Designing a minibinder for 2-amino-thiazoline-4-carboxylic acid hydrolase from Desulfobacteraceae

Target sequence: MKIDLIEQRVIEACALVPVIRAFGEKIGIDAAKALVQKTHEASSHQYGAACAEQLGSNSMADLAQIVRGWANGGALEEEIIELTSRTYAFNVVRCRYAERYHELGLGEFGYCLSCCRDEPFVKGFNKNIRFQRDQTIMEGASHCDFRFTLEPGS

Starting binder sequence: NKKKKKERKKKKKILLRIYPQNLRIQSALVKAVKDEGLLKLSKKMVDAMAAAKKYVKKYIKLYQ

Modelled complex:
Amino acid sequence: MKIDLIEQRVIEACALVPVIRAFGEKIGIDAAKALVQKTHEASSHQYGAACAEQLGSNSMADLAQIVRGWANGGALEEEIIELTSRTYAFNVVRCRYAERYHELGLGEFGYCLSCCRDEPFVKGFNKNIRFQRDQTIMEGASHCDFRFTLEPGS
Amino acid sequence: NKKKKKERKKKKKILLRIYPQNLRIQSALVKAVKDEGLLKLSKKMVDAMAAAKKYVKKYIKLYQ
């Protein structure tokens, strides 16, 4: 009985969404969401850098191990495409974060509460890893298409 | 007992990270309202911020 990341995100969302709605009534809901997203992006970048510092390394294999932790407690169902020292690719075909947010009536906030953190985390962890994801389940796609590439010459 | 105590410490540590992030988000929203020249927050905003802090603190309290 440990608190998985998905449960942490649910607690965060339940605490924050009423605040986002209240401020959204005053400054506009899209503006409130954008501020939340910007704040999460900054924090996630700092957290990625802290993870690399704590490990003493920032390889693709290190990143993949951390990213697998996002699925702890069965939160994600993934189809692995490739993992090498320079390339990591997988699809998420079921995202229980998105399901939990939807069940709670919080689906419109899921991207600014969760998905927006992913790219900044990777850039903080290793600036030479290119992150690409063109679609997410949170936004209505059939799957999330995660693609990480270690750039040469850095 | 040792395993259970370790799990409680881990849960408390995770929840303690949630509270500073909640405060960071609230501060960003308050700053935006002030930058638009508003003199004070509405009761709804204040109540929502207080409720959010209580919600997070409730989970921290469970592991004291």

Every structure and binding outcome described here is a computational prediction, not a measurement.

Variant 1. What does L29->V do in the binder's first helix? Prediction: The variant ranks far below the starting design, which is kept. Binder L29 rests against target F23, A32 and L35, whereas the valine variant cannot be placed on the target with confidence. Valine is shorter and less favorable in a helix, so it may fail to fill this hydrophobic patch.

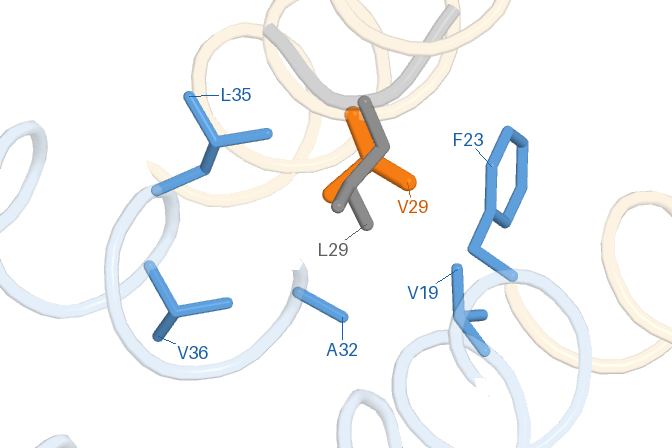
L29->V laid onto the earlier design's pose near target F23, A32 and L35, with the old side chain gray, the new one orange and target residues blue. The close-ups each come from a single predicted structure, whose polar contacts are dashed; the text counts only contacts that most of the models share.

Variant 2. How does L41->A/A52->E fare, in the binder's loop and second helix? Prediction: The pair is expected to hurt badly and is dropped. Binder L41 lies against target F23, and binder A52 against target A15, but the variant has no reliable binding pose. Trimming the leucine could uncover the aromatic ring, while glutamate brings charge to a nonpolar spot. This result cannot separate the two effects.

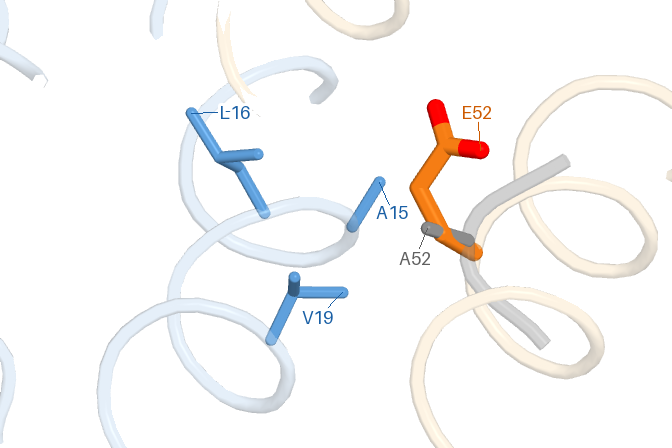
A52->E with target A15, L16 and V19.

Variant 3. What follows from Q21->R/Q26->L, both in the first helix? Prediction: This variant ranks much lower, so the starting design stays. Binder Q21 meets target H40 and hydrogen-bonds to target S43, while binder Q26 only grazes target V19. With both replaced, the binder's position becomes uncertain. A longer, charged arginine might not reproduce the glutamine's hydrogen bond, although the leucine could also be responsible.

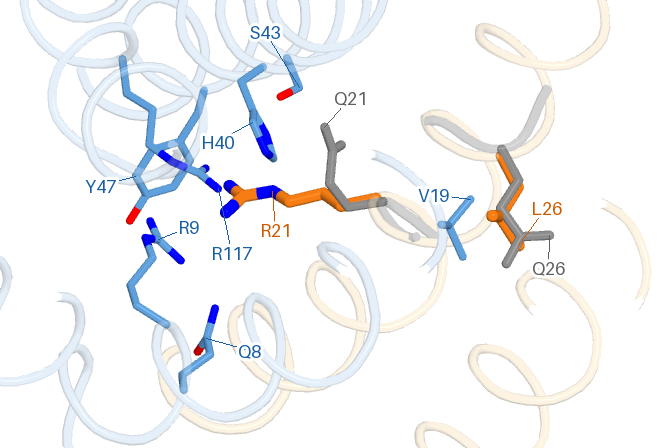
Q21->R/Q26->L with target residues including V19, H40 and S43.

Variant 4. What happens with A28->V/L29->I, neighbors in the first helix? Prediction: The design falls far down the ranking, and neither replacement is kept. Binder A28 only brushes target L35 and T39, beside the hydrophobic patch held by binder L29. No dependable pose emerges for the variant. Isoleucine, like valine, branches close to the backbone, which suggests that position 29 needs leucine's shape as well as its greasiness. The change at 28 leaves that inference open.

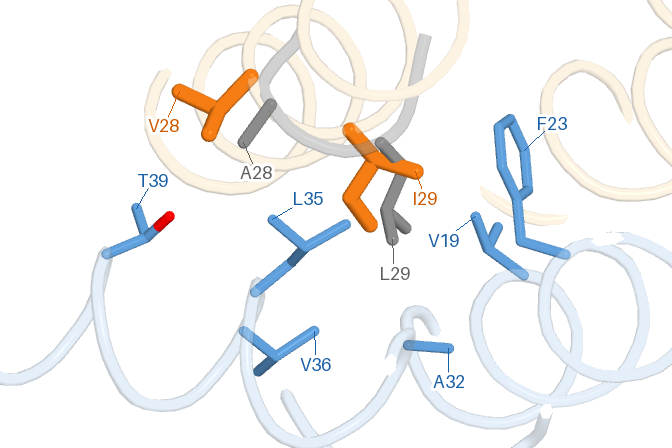
A28->V/L29->I with target residues including F23, A32, L35 and T39.

Variant 5. How does the binder respond to N22->F/Y55->W, one in each helix? Prediction: A large drop in rank leaves the starting design in place. Binder N22 lightly touches target A15 and L16, and binder Y55 covers target I11, C14 and A15. The variant finds no trustworthy placement. Both new side chains are bulkier and could crowd the same target helix, but neither can be blamed individually.

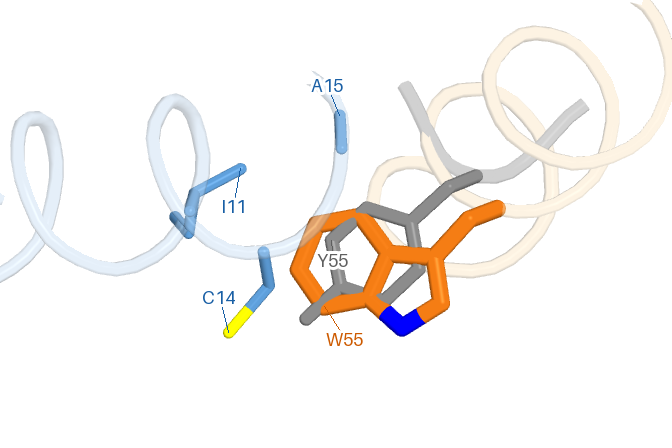
Y55->W with target I11, C14 and A15.

Variant 6. What is the effect of K11->Q in the first helix? Prediction: It is expected to help greatly, and the variant becomes the best design so far. The glutamine keeps the lysine's contacts with target K2 and I3 and adds a hydrogen bond to the I3 backbone. Binder Y63 also gains a hydrogen bond to the backbone of target M1. A neutral amide plausibly suits this loop because it can pair with exposed backbone without placing a positive charge beside target K2.

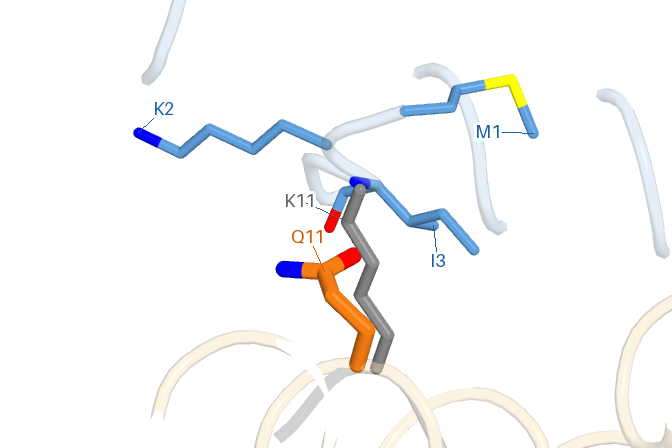
K11->Q with target M1, K2 and I3.

Variant 7. Where does K44->E/Y59->F, in the second helix, rank? Prediction: It ranks about level with the best design so far and is not adopted. Binder K44 forms a salt bridge with target E25; glutamate loses it and only skims target A22. Phenylalanine at 59 keeps the tyrosine's contacts with target M1 and I11, suggesting that the hydroxyl adds little.

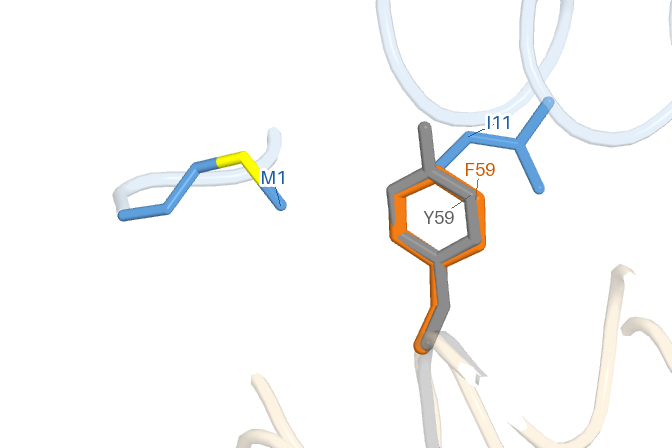
Y59->F with target M1 and I11.

Variant 8. What does K44->E do on its own? Prediction: The rank is essentially unchanged, and lysine stays. Again the salt bridge to target E25 gives way to a marginal contact with target A22. The charge pair seems dispensable, perhaps because water competes for it. Comparison with variant 7 also implies that Y59->F is roughly neutral.

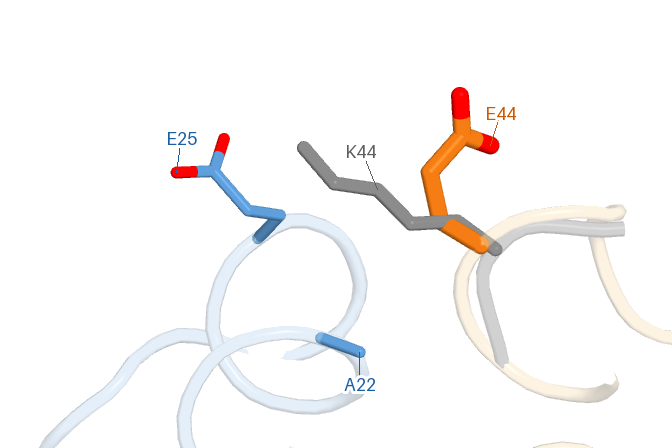
K44->E with target A22 and E25.

Variant 9. What comes of A52->R/V56->T, a turn apart in the second helix? Prediction: The variant ranks far lower and is set aside. Binder A52 sits against target A15, which binder V56 just reaches. After the replacements, no convincing binding pose is found. A long cationic side chain and a new hydroxyl together may suit this small nonpolar surface poorly, though their separate effects are unknown.

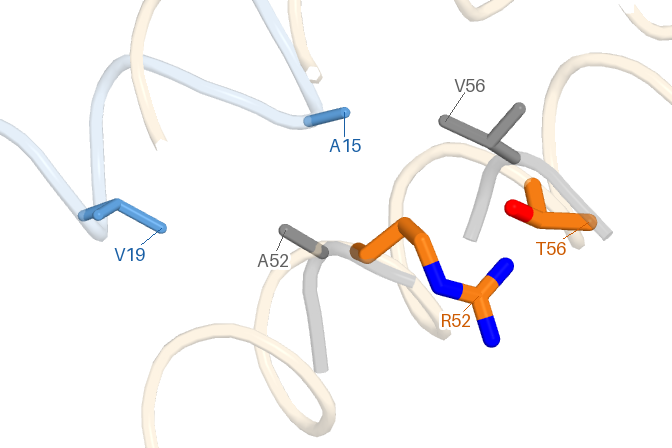
A52->R/V56->T laid onto the earlier design's pose, with target A15 and V19.

Variant 10. How does Q26->L/E36->I, in the first helix, compare? Prediction: These replacements are expected to hurt considerably and are not kept. Leucine at 26 makes fuller contact with target V19, but isoleucine at 36 only grazes target I27, against which the glutamate rested. Farther away, binder Q11 loses its contact with target K2 and its hydrogen bond to target I3, and binder L15 also leaves I3. Those losses may outweigh the local gain. Q26->L appears in variant 3 as well, making it suspect without isolating it.

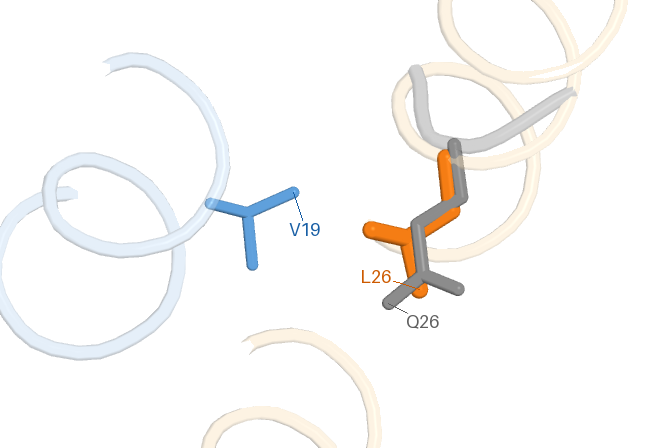
Q26->L with target V19.

Variant 11. What about A32->F/L39->G, in the first helix and the loop? Prediction: The variant ranks higher and takes over as the best design so far. Where alanine hardly reaches target I27 and L35, phenylalanine lies against both. Position 39 has no persistent target contact before or after. Nearby, binder V33 now meets target K26, and binder L38 trades its packing against K26 for a hydrogen bond from its backbone, with the backbone of binder K40 also bonding to K26. The ring probably covers spare hydrophobic surface while glycine may let the loop adjust, so either could contribute.

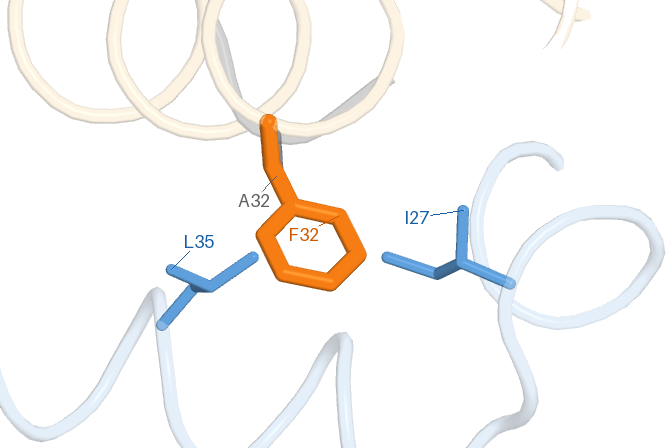
A32->F with target I27 and L35.

Variant 12. What results from F32->Y/L41->M, again in the first helix and the loop? Prediction: There is no appreciable change in rank, so F32 and L41 remain. Tyrosine retains the contacts with target I27 and L35, and methionine takes the leucine's place against target F23. Both binder positions appear to accept a similar side chain that preserves the nonpolar contact.

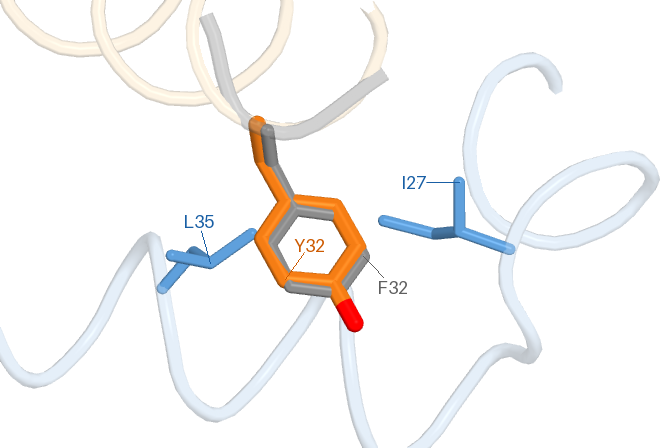
F32->Y with target I27 and L35.

Variant 13. How does I14->V/Y59->M, one in each helix, turn out? Prediction: It roughly ties with the best design so far, which is retained. The smaller valine still reaches target Q8. Methionine keeps the tyrosine's contact with target I11 but not with target M1, and binder K44 gains a contact with target A22. An aromatic ring therefore seems unnecessary at binder position 59.

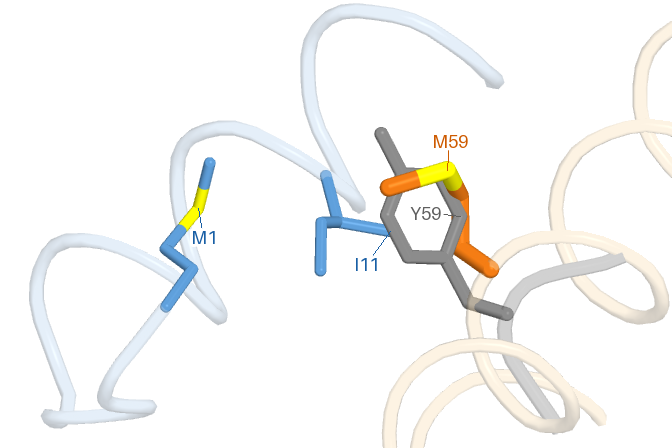
Y59->M with target M1 and I11.

Variant 14. What happens when L15->F/A52->E alters both helices? Prediction: The pair is expected neither to help nor to hurt, and is not carried forward. Phenylalanine loses the leucine's contact with target I3, while glutamate extends beyond target A15 to L16 and V19. Binder N22 gains contact with target L16 and a hydrogen bond to the backbone of target E12, and binder I14 shifts from target Q8 to I3. Binder Q11 loses target K2, and binder Y55 loses target I11. Gains and losses may cancel. Glutamate can evidently fit at 52, which casts suspicion on L41->A in variant 2, although the surrounding design differs.

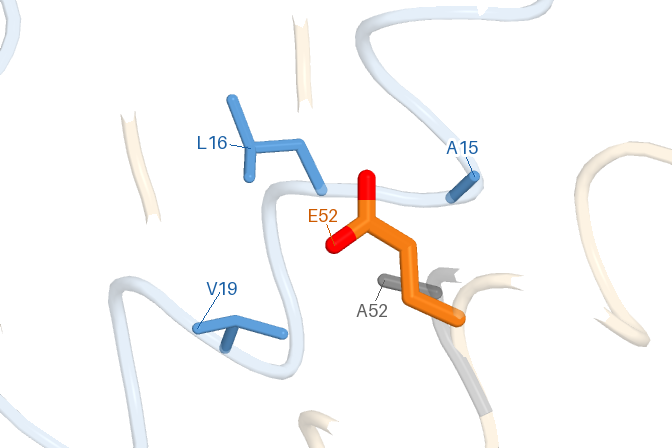
A52->E with target A15, L16 and V19.

Variant 15. What does V56->I/Y59->L do in the second helix? Prediction: It is expected to help, and this is now the best design so far. Isoleucine settles against target A15, which valine scarcely reaches. Leucine keeps the contact with target I11 while giving up target M1, and binder I14 adds a contact with target I3. The extra carbon at 56 may close a small gap, and leucine is a good helix former, but the two replacements share the credit.

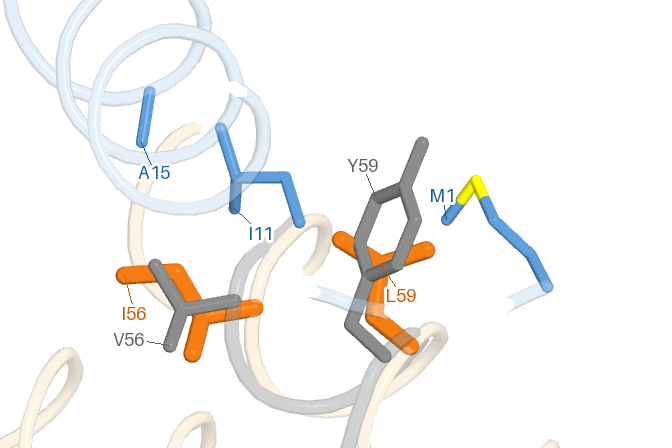
V56->I/Y59->L with target M1, I11 and A15.

Variant 16. Where does R24->D/I25->L, in the first helix, leave the design? Prediction: Its rank stays about the same, and the pair is not adopted. Aspartate loses the arginine's faint contacts with target T39 and S43. Leucine keeps the isoleucine's contacts with target L16, T39 and H40 and adds target V36. Binder Q21 loses both its contact with target H40 and its hydrogen bond to target S43. That bond thus appears nonessential here, possibly offset by the broader packing at 25.

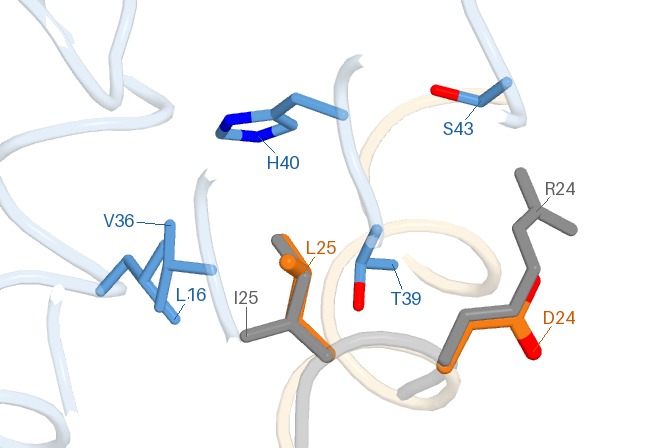
R24->D/I25->L with target L16, V36, T39, H40 and S43.

Variant 17. What is the outcome of I18->V/Y63->L, one in each helix? Prediction: The variant ranks much like the best design so far, which stays. Valine holds target Q8 and E12 but no longer reaches target I11. Leucine at 63 loses the tyrosine's contact and backbone hydrogen bond with target M1, and only brushes target I3. Binder Q11 now hydrogen-bonds to the M1 backbone, and binder L59 touches M1, which may compensate.

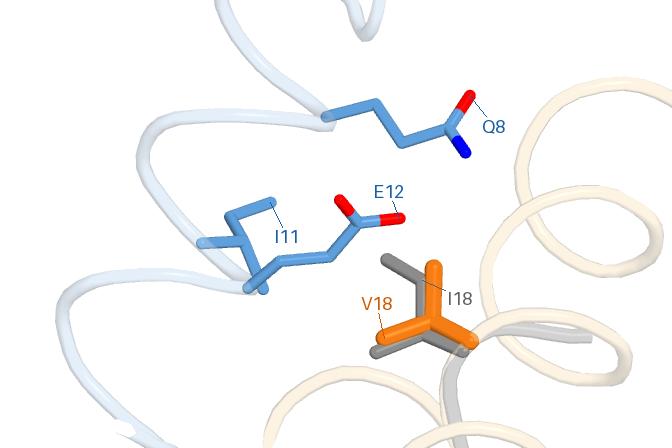
I18->V with target Q8, I11 and E12.

Variant 18. How does M45->V/L59->D, in the second helix, perform? Prediction: It ranks much lower and is discarded. Valine keeps the methionine's contacts with target A22 and F23 but falls short of target K26. Aspartate loses the leucine's contact with target I11. Binder Y63 gains a hydrogen bond to target E7, yet binder Q11 comes away from target K2 and I3, backbone hydrogen bond included. Since tyrosine, phenylalanine, methionine and leucine are all accommodated at 59, a short charged side chain is a plausible culprit, though the valine may contribute.

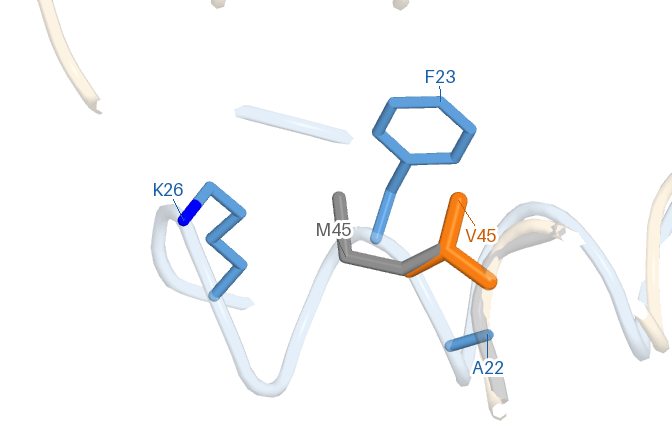
M45->V with target A22, F23 and K26.

The best design overall is variant 15, which carries K11->Q/A32->F/L39->G/V56->I/Y59->L. It ranks far above the starting design and has a confidently predicted interface.

Final binder sequence: NKKKKKERKKQKKILLRIYPQNLRIQSALVKFVKDEGLGKLSKKMVDAMAAAKKYIKKLIKLYQ

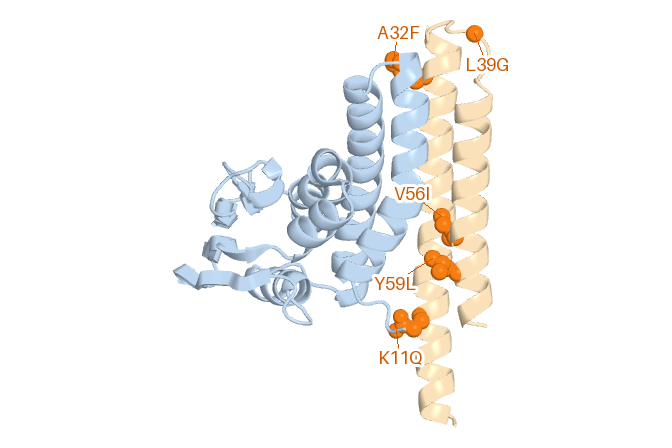
The whole final complex, with the target pale blue, the binder pale orange and side chains that differ from the start as orange spheres.

The predictions favor a mostly hydrophobic interface with hydrogen bonds at its ends. Binder L29, V30, V33, L41, M45 and M49 surround target F23, with leucine preferred at 29. The better designs have an aromatic ring at binder position 32 against target I27 and L35, together with glycine at 39 in a loop whose backbone bonds to target K26. Along target I11 and A15, they use binder I18, Y55, I56 and a sizeable nonpolar residue at 59. Isoleucine or leucine serves at binder position 25, against target L16, T39 and H40. The clearest single gain is glutamine at binder position 11, bonding to the backbone of target I3, whereas the salt bridge to target E25 appears optional.

The predictions argue against valine at binder position 29. With less certainty, because each comes with a second replacement, they also disfavor isoleucine at 29, leucine at 26, shortening L41 or M45, aspartate at 59, and the pairs Q21->R/Q26->L, N22->F/Y55->W and A52->R/V56->T.